# Redesigning a minibinder for a ferredoxin domain protein

The target is a (2Fe-2S) ferredoxin domain-containing protein from Bdellovibrionales.

Target sequence: MKTYNTPWSTGSIFICSKCGGSFDNPEMAEKLKTELRIHLKDQDGNKKIRVMVSGCLNVCIDNEQAVVYQPVSGVTETFTIGSNLEENIQEMKGILGKKLESV

Starting binder sequence: MKQVELNGRWYEVDANSSDDFSEKVLALIKANGVELDPNRSIHFVPFYVRDGDDEYFAIAAINLRIDSAAIEFFASEEEAFAELENY

Structure prediction before any mutation:
Amino acid sequence: MKTYNTPWSTGSIFICSKCGGSFDNPEMAEKLKTELRIHLKDQDGNKKIRVMVSGCLNVCIDNEQAVVYQPVSGVTETFTIGSNLEENIQEMKGILGKKLESV
Amino acid sequence: MKQVELNGRWYEVDANSSDDFSEKVLALIKANGVELDPNRSIHFVPFYVRDGDDEYFAIAAINLRIDSAAIEFFASEEEAFAELENY
Repeated sequence: MKTYNTPWSTGSIFICSKCGGSFDNPEMAEKLKTELRIHLKDQDGNKKIRVMVSGCLNVCIDNEQAVVYQPVSGVTETFTIGSNLEENIQEMKGILGKKLESV
Repeated sequence: MKQVELNGRWYEVDANSSDDFSEKVLALIKANGVELDPNRSIHFVPFYVRDGDDEYFAIAAINLRIDSAAIEFFASEEEAFAELENY
């Protein structure tokens, strides 16, 4: 079996598909992925950061959405954001902006 | 029932959710001797999925740092690789 190099240059976002079930928004991860990919494309960042929906990230906190930022080089960042879609979109846009500014 | 093709061999995957499917596919990839470089955080593993008469192509983005996978589905192998090359 053959693996491939990642085409994005800065890193990737993994959004847990399971967390939304704990706060009555099972589609949270997919909605975030869609909105953040649109945002990245508008910022010419879609080739730098890939936003993906993943399986369990082993961070199980009720009413919080687990997210991992995996840089191409550097330390893996595991964190949570809230349970409100609009607030999460804005918070993630800020996080992505900082990543795009940092090399 | 979904079937997954890895290394020329088909496996049955009885998954109850997308999260369960990702976990089972990751386990299959690890068990089948795929050479994953421990110094790389992300590996892309392409595979076929069969669901009845429907066949789809998929790519697993395996994150070794958190032992998790994100799986994306594509209508064809050509669409999947075009997306990777156009990123």

All structures and binding outcomes here are computed predictions, not measurements.

## Round 1: Ile42Val and Phe44Leu

The Ile42Val/Phe44Leu variant behaves as a greatly improved binder in the prediction and becomes the incumbent, the design that subsequent substitutions build on. Binder loop residue 42 still rests against target Thr6, Phe14 and Gln70. On binder strand 3, Leu44 keeps the backbone hydrogen bond to target Tyr4 and the packing against Tyr4, Thr6 and Trp8, while trading Pro7 for Asn5.

Binder Gly33 and Glu35 gain backbone bonds to target Met1. Smaller hydrophobic side chains may let the target's N-terminal segment settle closer, though neither substitution can be credited alone.

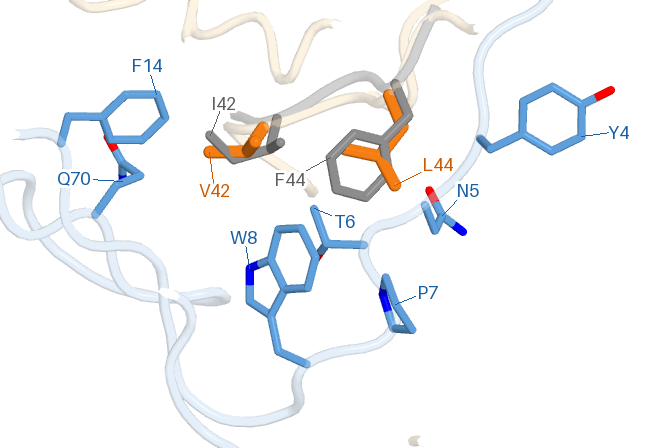
Ile42Val and Phe44Leu (old side chains gray, new orange) with target Tyr4 through Trp8, Phe14 and Gln70 (blue). Each close-up shows one of several predicted models, with close polar atoms joined by dashes; some don't hold up in repeat predictions, and the text doesn't count them.

## Round 2: Arg65Met and Ala69Val

With Arg65Met and Ala69Val, the predicted verdict is impairment, so the incumbent stays. Binder loop residue 65 loses its glancing contact with target Gln70, Gly74 and Thr76. Val69, on binder strand 5, keeps the backbone bond to target Gly55, but binder Asp19 shifts from target Gly55 and Cys56 to Ser17, which may contribute.

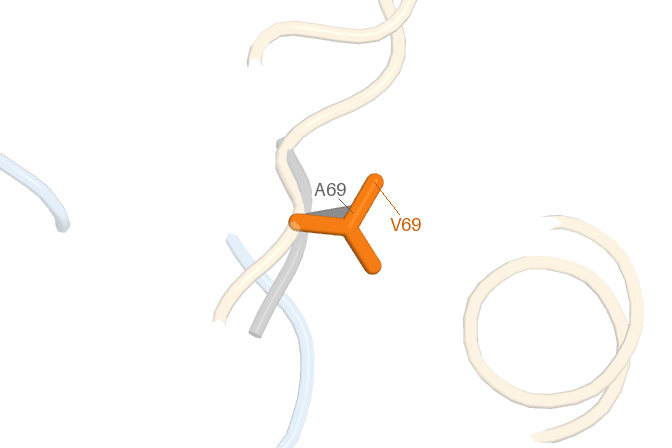
Ala69Val, with no target residue near enough to draw.

## Round 3: Glu35Arg and Asp37Asn

The Glu35Arg/Asp37Asn variant's modelled grip is about as tight as before, and neither loop substitution is kept. Binder residue 35 bonds to target Met1 and Thr3 through its backbone, which may explain why reversing its charge is tolerated. Binder Asn37 only grazes target Asn5.

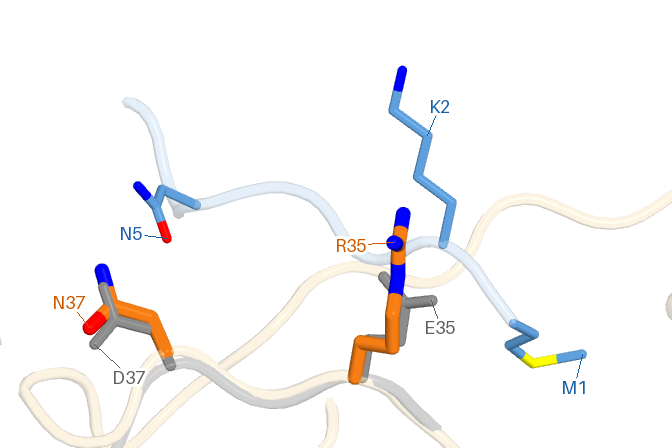
Glu35Arg and Asp37Asn with target Met1, Lys2 and Asn5.

## Round 4: Leu6Ala and Ile71Ala

Per the model, Leu6Ala with Ile71Ala impairs recognition, and both are dropped. Binder residue 6, on strand 1, still meets target Met1, and residue 71, on strand 5, still skims target Val53. Binder Asp19 again leaves target Gly55 and Cys56. Trimming these hydrophobic side chains may loosen the binder's own packing.

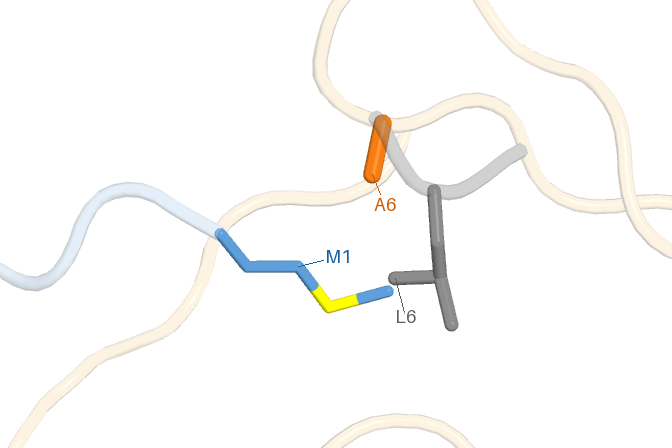
Leu6Ala beside target Met1.

## Round 5: Pro46Leu and Ala69Gly

Pro46Leu with Ala69Gly is worth a look because it weakens predicted binding; the incumbent stands. Binder residue 46, on strand 3, still touches target Tyr4, and binder Gly69 retains the backbone bond to target Gly55. These contacts leave the loss unexplained, although binder Asp19 shifts as in round 2.

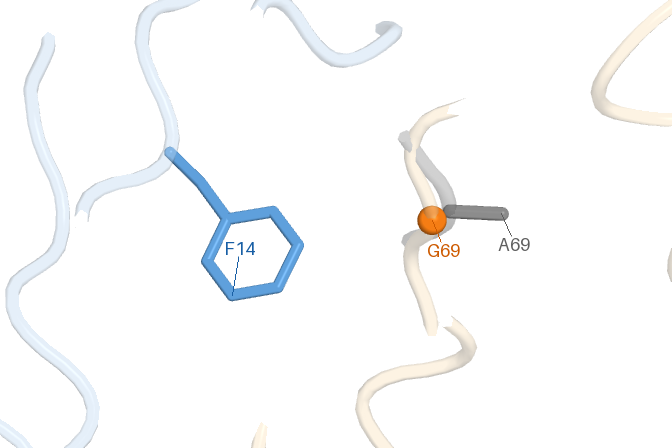
Ala69Gly near target Phe14.

## Round 6: Glu35Asp and Ser41Thr

The Glu35Asp/Ser41Thr variant's estimated affinity is close to the incumbent's, and it is not adopted. Binder loop residue 41 trades a hydrogen bond to target Gln70 for bonds to the backbone of Pro71 and Val72. Binder residue 35 loses its bond to target Met1. Gains and losses may cancel.

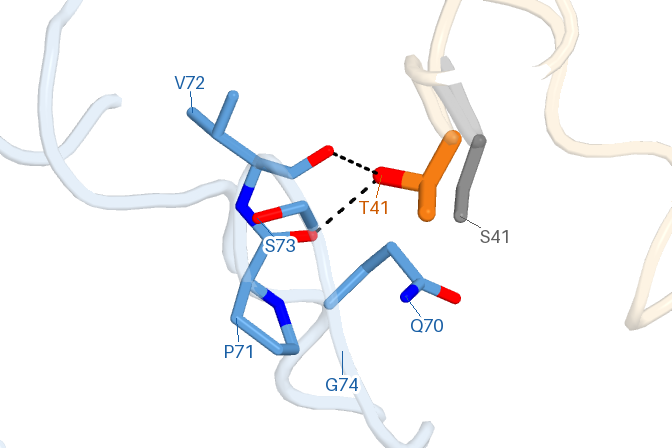
Ser41Thr with target Gln70 through Gly74.

## Round 7: Arg65Thr and Asn86Asp

The Arg65Thr/Asn86Asp variant behaves much like the incumbent in the prediction and is set aside. Binder Thr65 only brushes target Gln70 and Thr76, while binder residue 86, on helix 2, loses its backbone bond to target Lys47. Both positions appear peripheral.

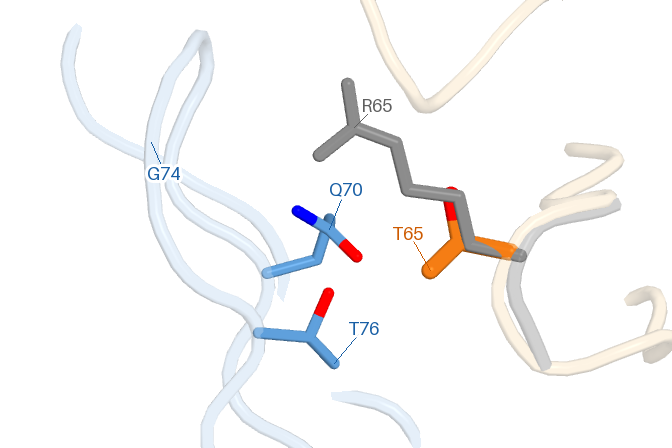
Arg65Thr with target Gln70, Gly74 and Thr76.

## Round 8: Leu44Ala and Glu83Gln

If Leu44Ala and Glu83Gln are introduced, binding is expected to suffer, so neither is kept. Binder Ala44 holds target Tyr4 but no longer reaches Asn5, Thr6 or Trp8. On binder helix 2, Gln83 offers target Arg50 a hydrogen bond in place of a salt bridge. Lost packing, lost charge pairing or both could be responsible.

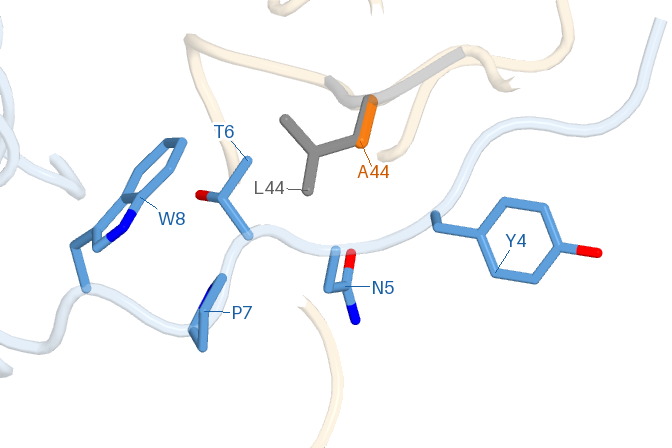
Leu44Ala with target Tyr4 through Trp8.

## Round 9: Asp19Ser and Ser68Thr

The Asp19Ser/Ser68Thr variant's predicted grip is tighter than before, making it the new incumbent. On binder strand 5, Thr68 preserves the hydrogen bond to the target Cys56 backbone and adds packing against Phe14 and Leu57. On binder helix 1, Ser19 also keeps its bond to target Cys56 but gives up contact with Lys18 and Gly55.

Threonine retains serine's hydroxyl and adds a methyl group, plausibly suiting a spot where exposed backbone borders hydrophobic side chains. Its effect cannot be separated from that of Asp19Ser.

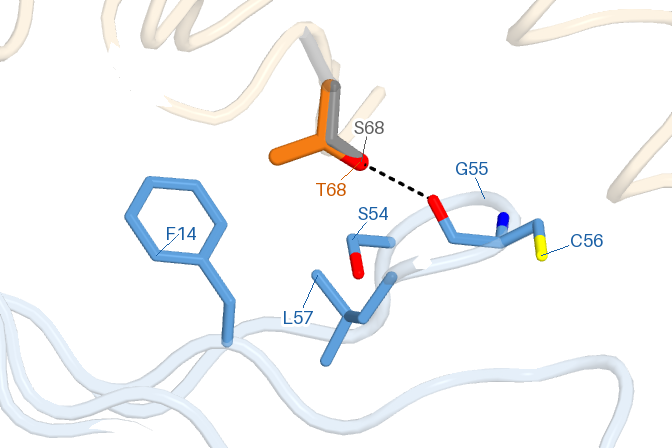
Ser68Thr with target Phe14 and Ser54 through Leu57.

## Round 10: Asn7Val and Glu35Tyr

Per the model, Asn7Val with Glu35Tyr impairs recognition, and both loop substitutions are discarded. Binder Val7 still touches target Met1, while binder Tyr35 keeps the backbone bond to target Thr3 but loses that to Met1. The same loss is tolerated in round 6, so the withdrawal of binder Val34 and His43 from target Thr3 may also matter.

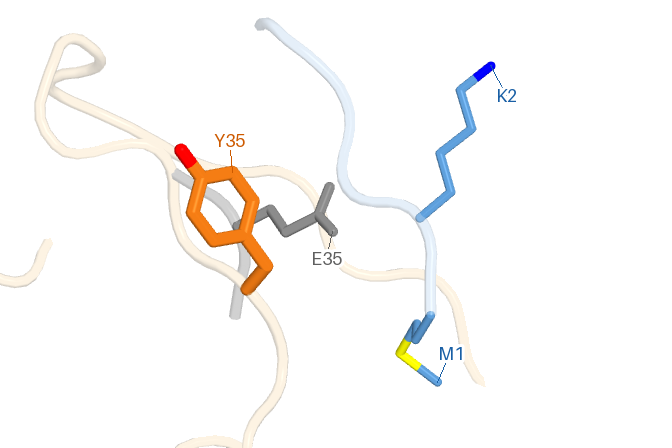
Glu35Tyr with target Met1 and Lys2.

## Round 11: Arg40Lys and Leu44Glu

Arg40Lys with Leu44Glu deserves a look because it severely weakens predicted binding; the incumbent remains. Binder loop residue 40 lets go of target Asn5 and Thr6. Binder Glu44 forms a salt bridge with target Arg50, abandoning the Tyr4 backbone bond and the surrounding packing. A charge probably fits poorly where leucine sits among the target's aromatic rings.

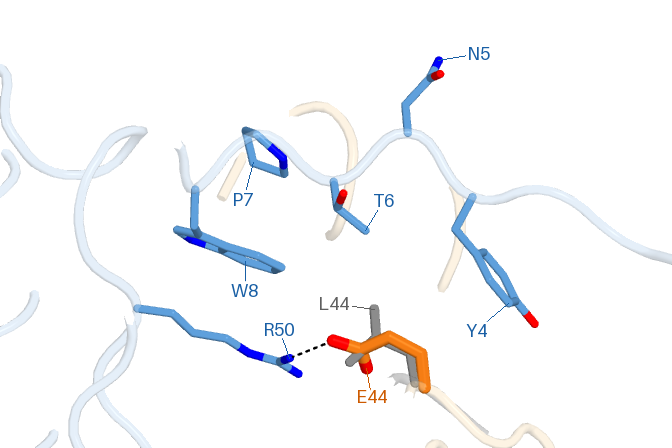
Leu44Glu with target Tyr4 through Trp8 and Arg50.

## Round 12: Glu35Gly and Glu72Asp

The Glu35Gly/Glu72Asp variant's estimated affinity is lower than the incumbent's, so it is dropped. On binder strand 5, the shorter Asp72 still forms salt bridges with target Arg37 and Arg50. However, binder residues 6, 32, 33 and 35 lose contacts with target Met1, perhaps because glycine makes the loop more flexible.

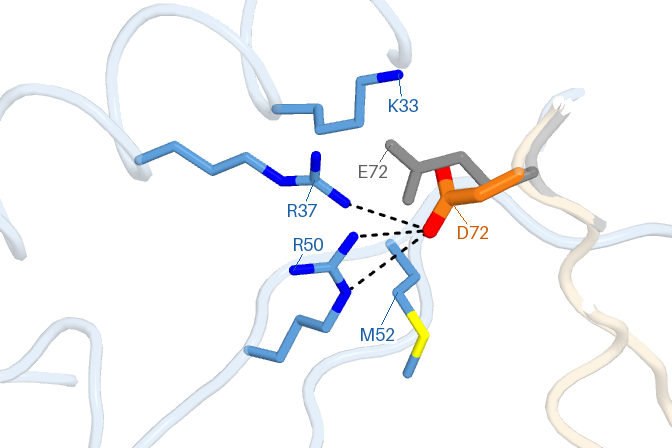
Glu72Asp with target Lys33, Arg37, Arg50 and Met52.

## Round 13: Asn32Asp and Glu35Ala

The Asn32Asp/Glu35Ala variant behaves as a compromised binder in the model and is not retained. Asp32, on binder helix 1, still meets target Met1, but binder Ala35 loses the backbone bonds to target Met1 and Thr3. Binder Gly33 and Arg40 also lose hydrogen bonds, suggesting a wider loop disturbance.

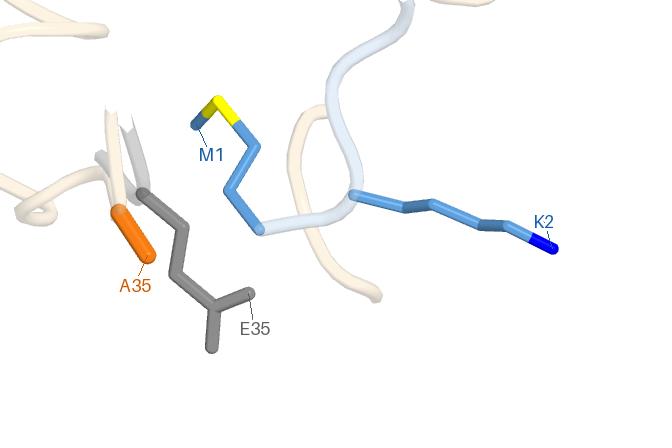
Glu35Ala with target Met1 and Lys2.

## Round 14: Ile66Glu and Ala70Val

With Ile66Glu and Ala70Val, the predicted verdict is severe impairment, and the incumbent stays. The model cannot place this variant reliably, so its contacts are unknown. In the incumbent, loop residue Ile66 lies against target Val68, and strand 5 residue Ala70 against target Phe14, Met52 and Ser54. Added charge or bulk could disrupt this largely hydrophobic patch.

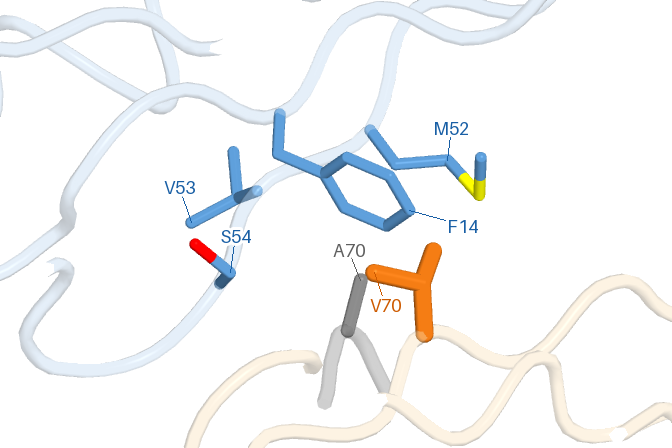
Ala70Val with target Phe14, Met52, Val53 and Ser54.

## Round 15: Arg40Leu and Glu72Leu

The Arg40Leu/Glu72Leu variant's computed grip is looser than before, and it is set aside. Binder Leu40 touches target Asn5 but loses the hydrogen bonds to Thr6. Binder Leu72 exchanges salt bridges with target Arg37 and Arg50 for packing against Met52, apparently too little compensation.

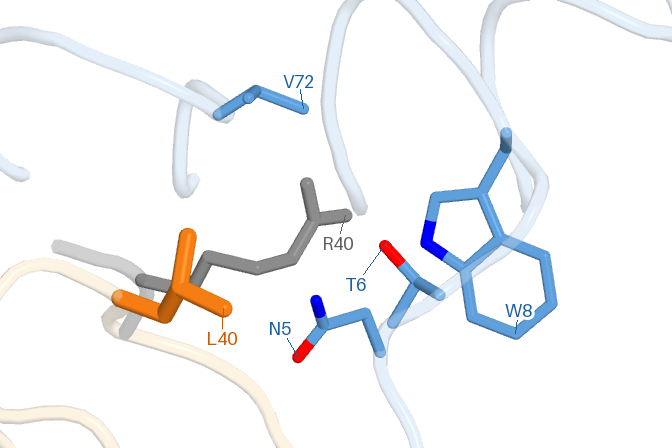
Arg40Leu with target Asn5, Thr6, Trp8 and Val72.

## Round 16: His43Glu and Ile71Val

Per the model, His43Glu with Ile71Val impairs recognition, so neither is kept. Glu43, on binder strand 3, adds a hydrogen bond to target Thr3, and binder Val71 remains marginal beside target Val53. Binder Gly33 and Glu35 lose their backbone bonds to target Met1, which may outweigh the gain.

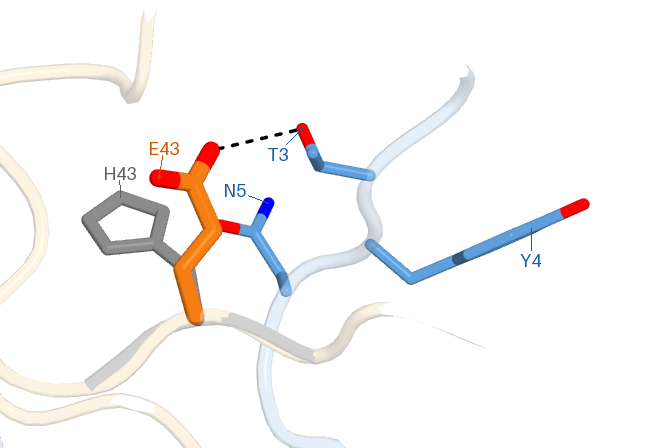
His43Glu with target Thr3, Tyr4 and Asn5.

## The resulting design

The best design comes from round 9 and carries Asp19Ser, Ile42Val, Phe44Leu and Ser68Thr. It is predicted to bind far better than the starting binder, with a confidently modelled interface.

Final binder sequence: MKQVELNGRWYEVDANSSSDFSEKVLALIKANGVELDPNRSVHLVPFYVRDGDDEYFAIAAINLRIDTAAIEFFASEEEAFAELENY

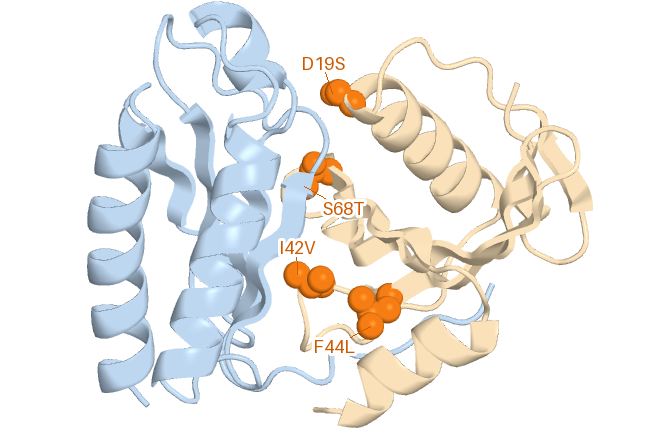
The final complex, with the target pale blue, the binder pale orange and the substituted side chains as orange spheres.

## What this target wants

The predictions favor backbone pairing with two target stretches: Met1 to Tyr4, through binder residues 33, 35 and 44, and Gly55, through binder residue 69. Around these, they favor moderately sized hydrophobic side chains at binder positions 42 and 44, and small hydroxyl-bearing ones at 19 and 68. They also favor keeping binder Ile66 and Ala70 against the hydrophobic patch, Arg40 for hydrogen bonding, and Glu72 and Glu83 opposite the target's arginines.

They disfavor alanine or negative charge at binder position 44, charge at 66 combined with bulk at 70, removal of the salt bridges, and most changes that loosen the hold on the target's N-terminus. Because every substitution is tested alongside another, these preferences for individual positions remain inferences.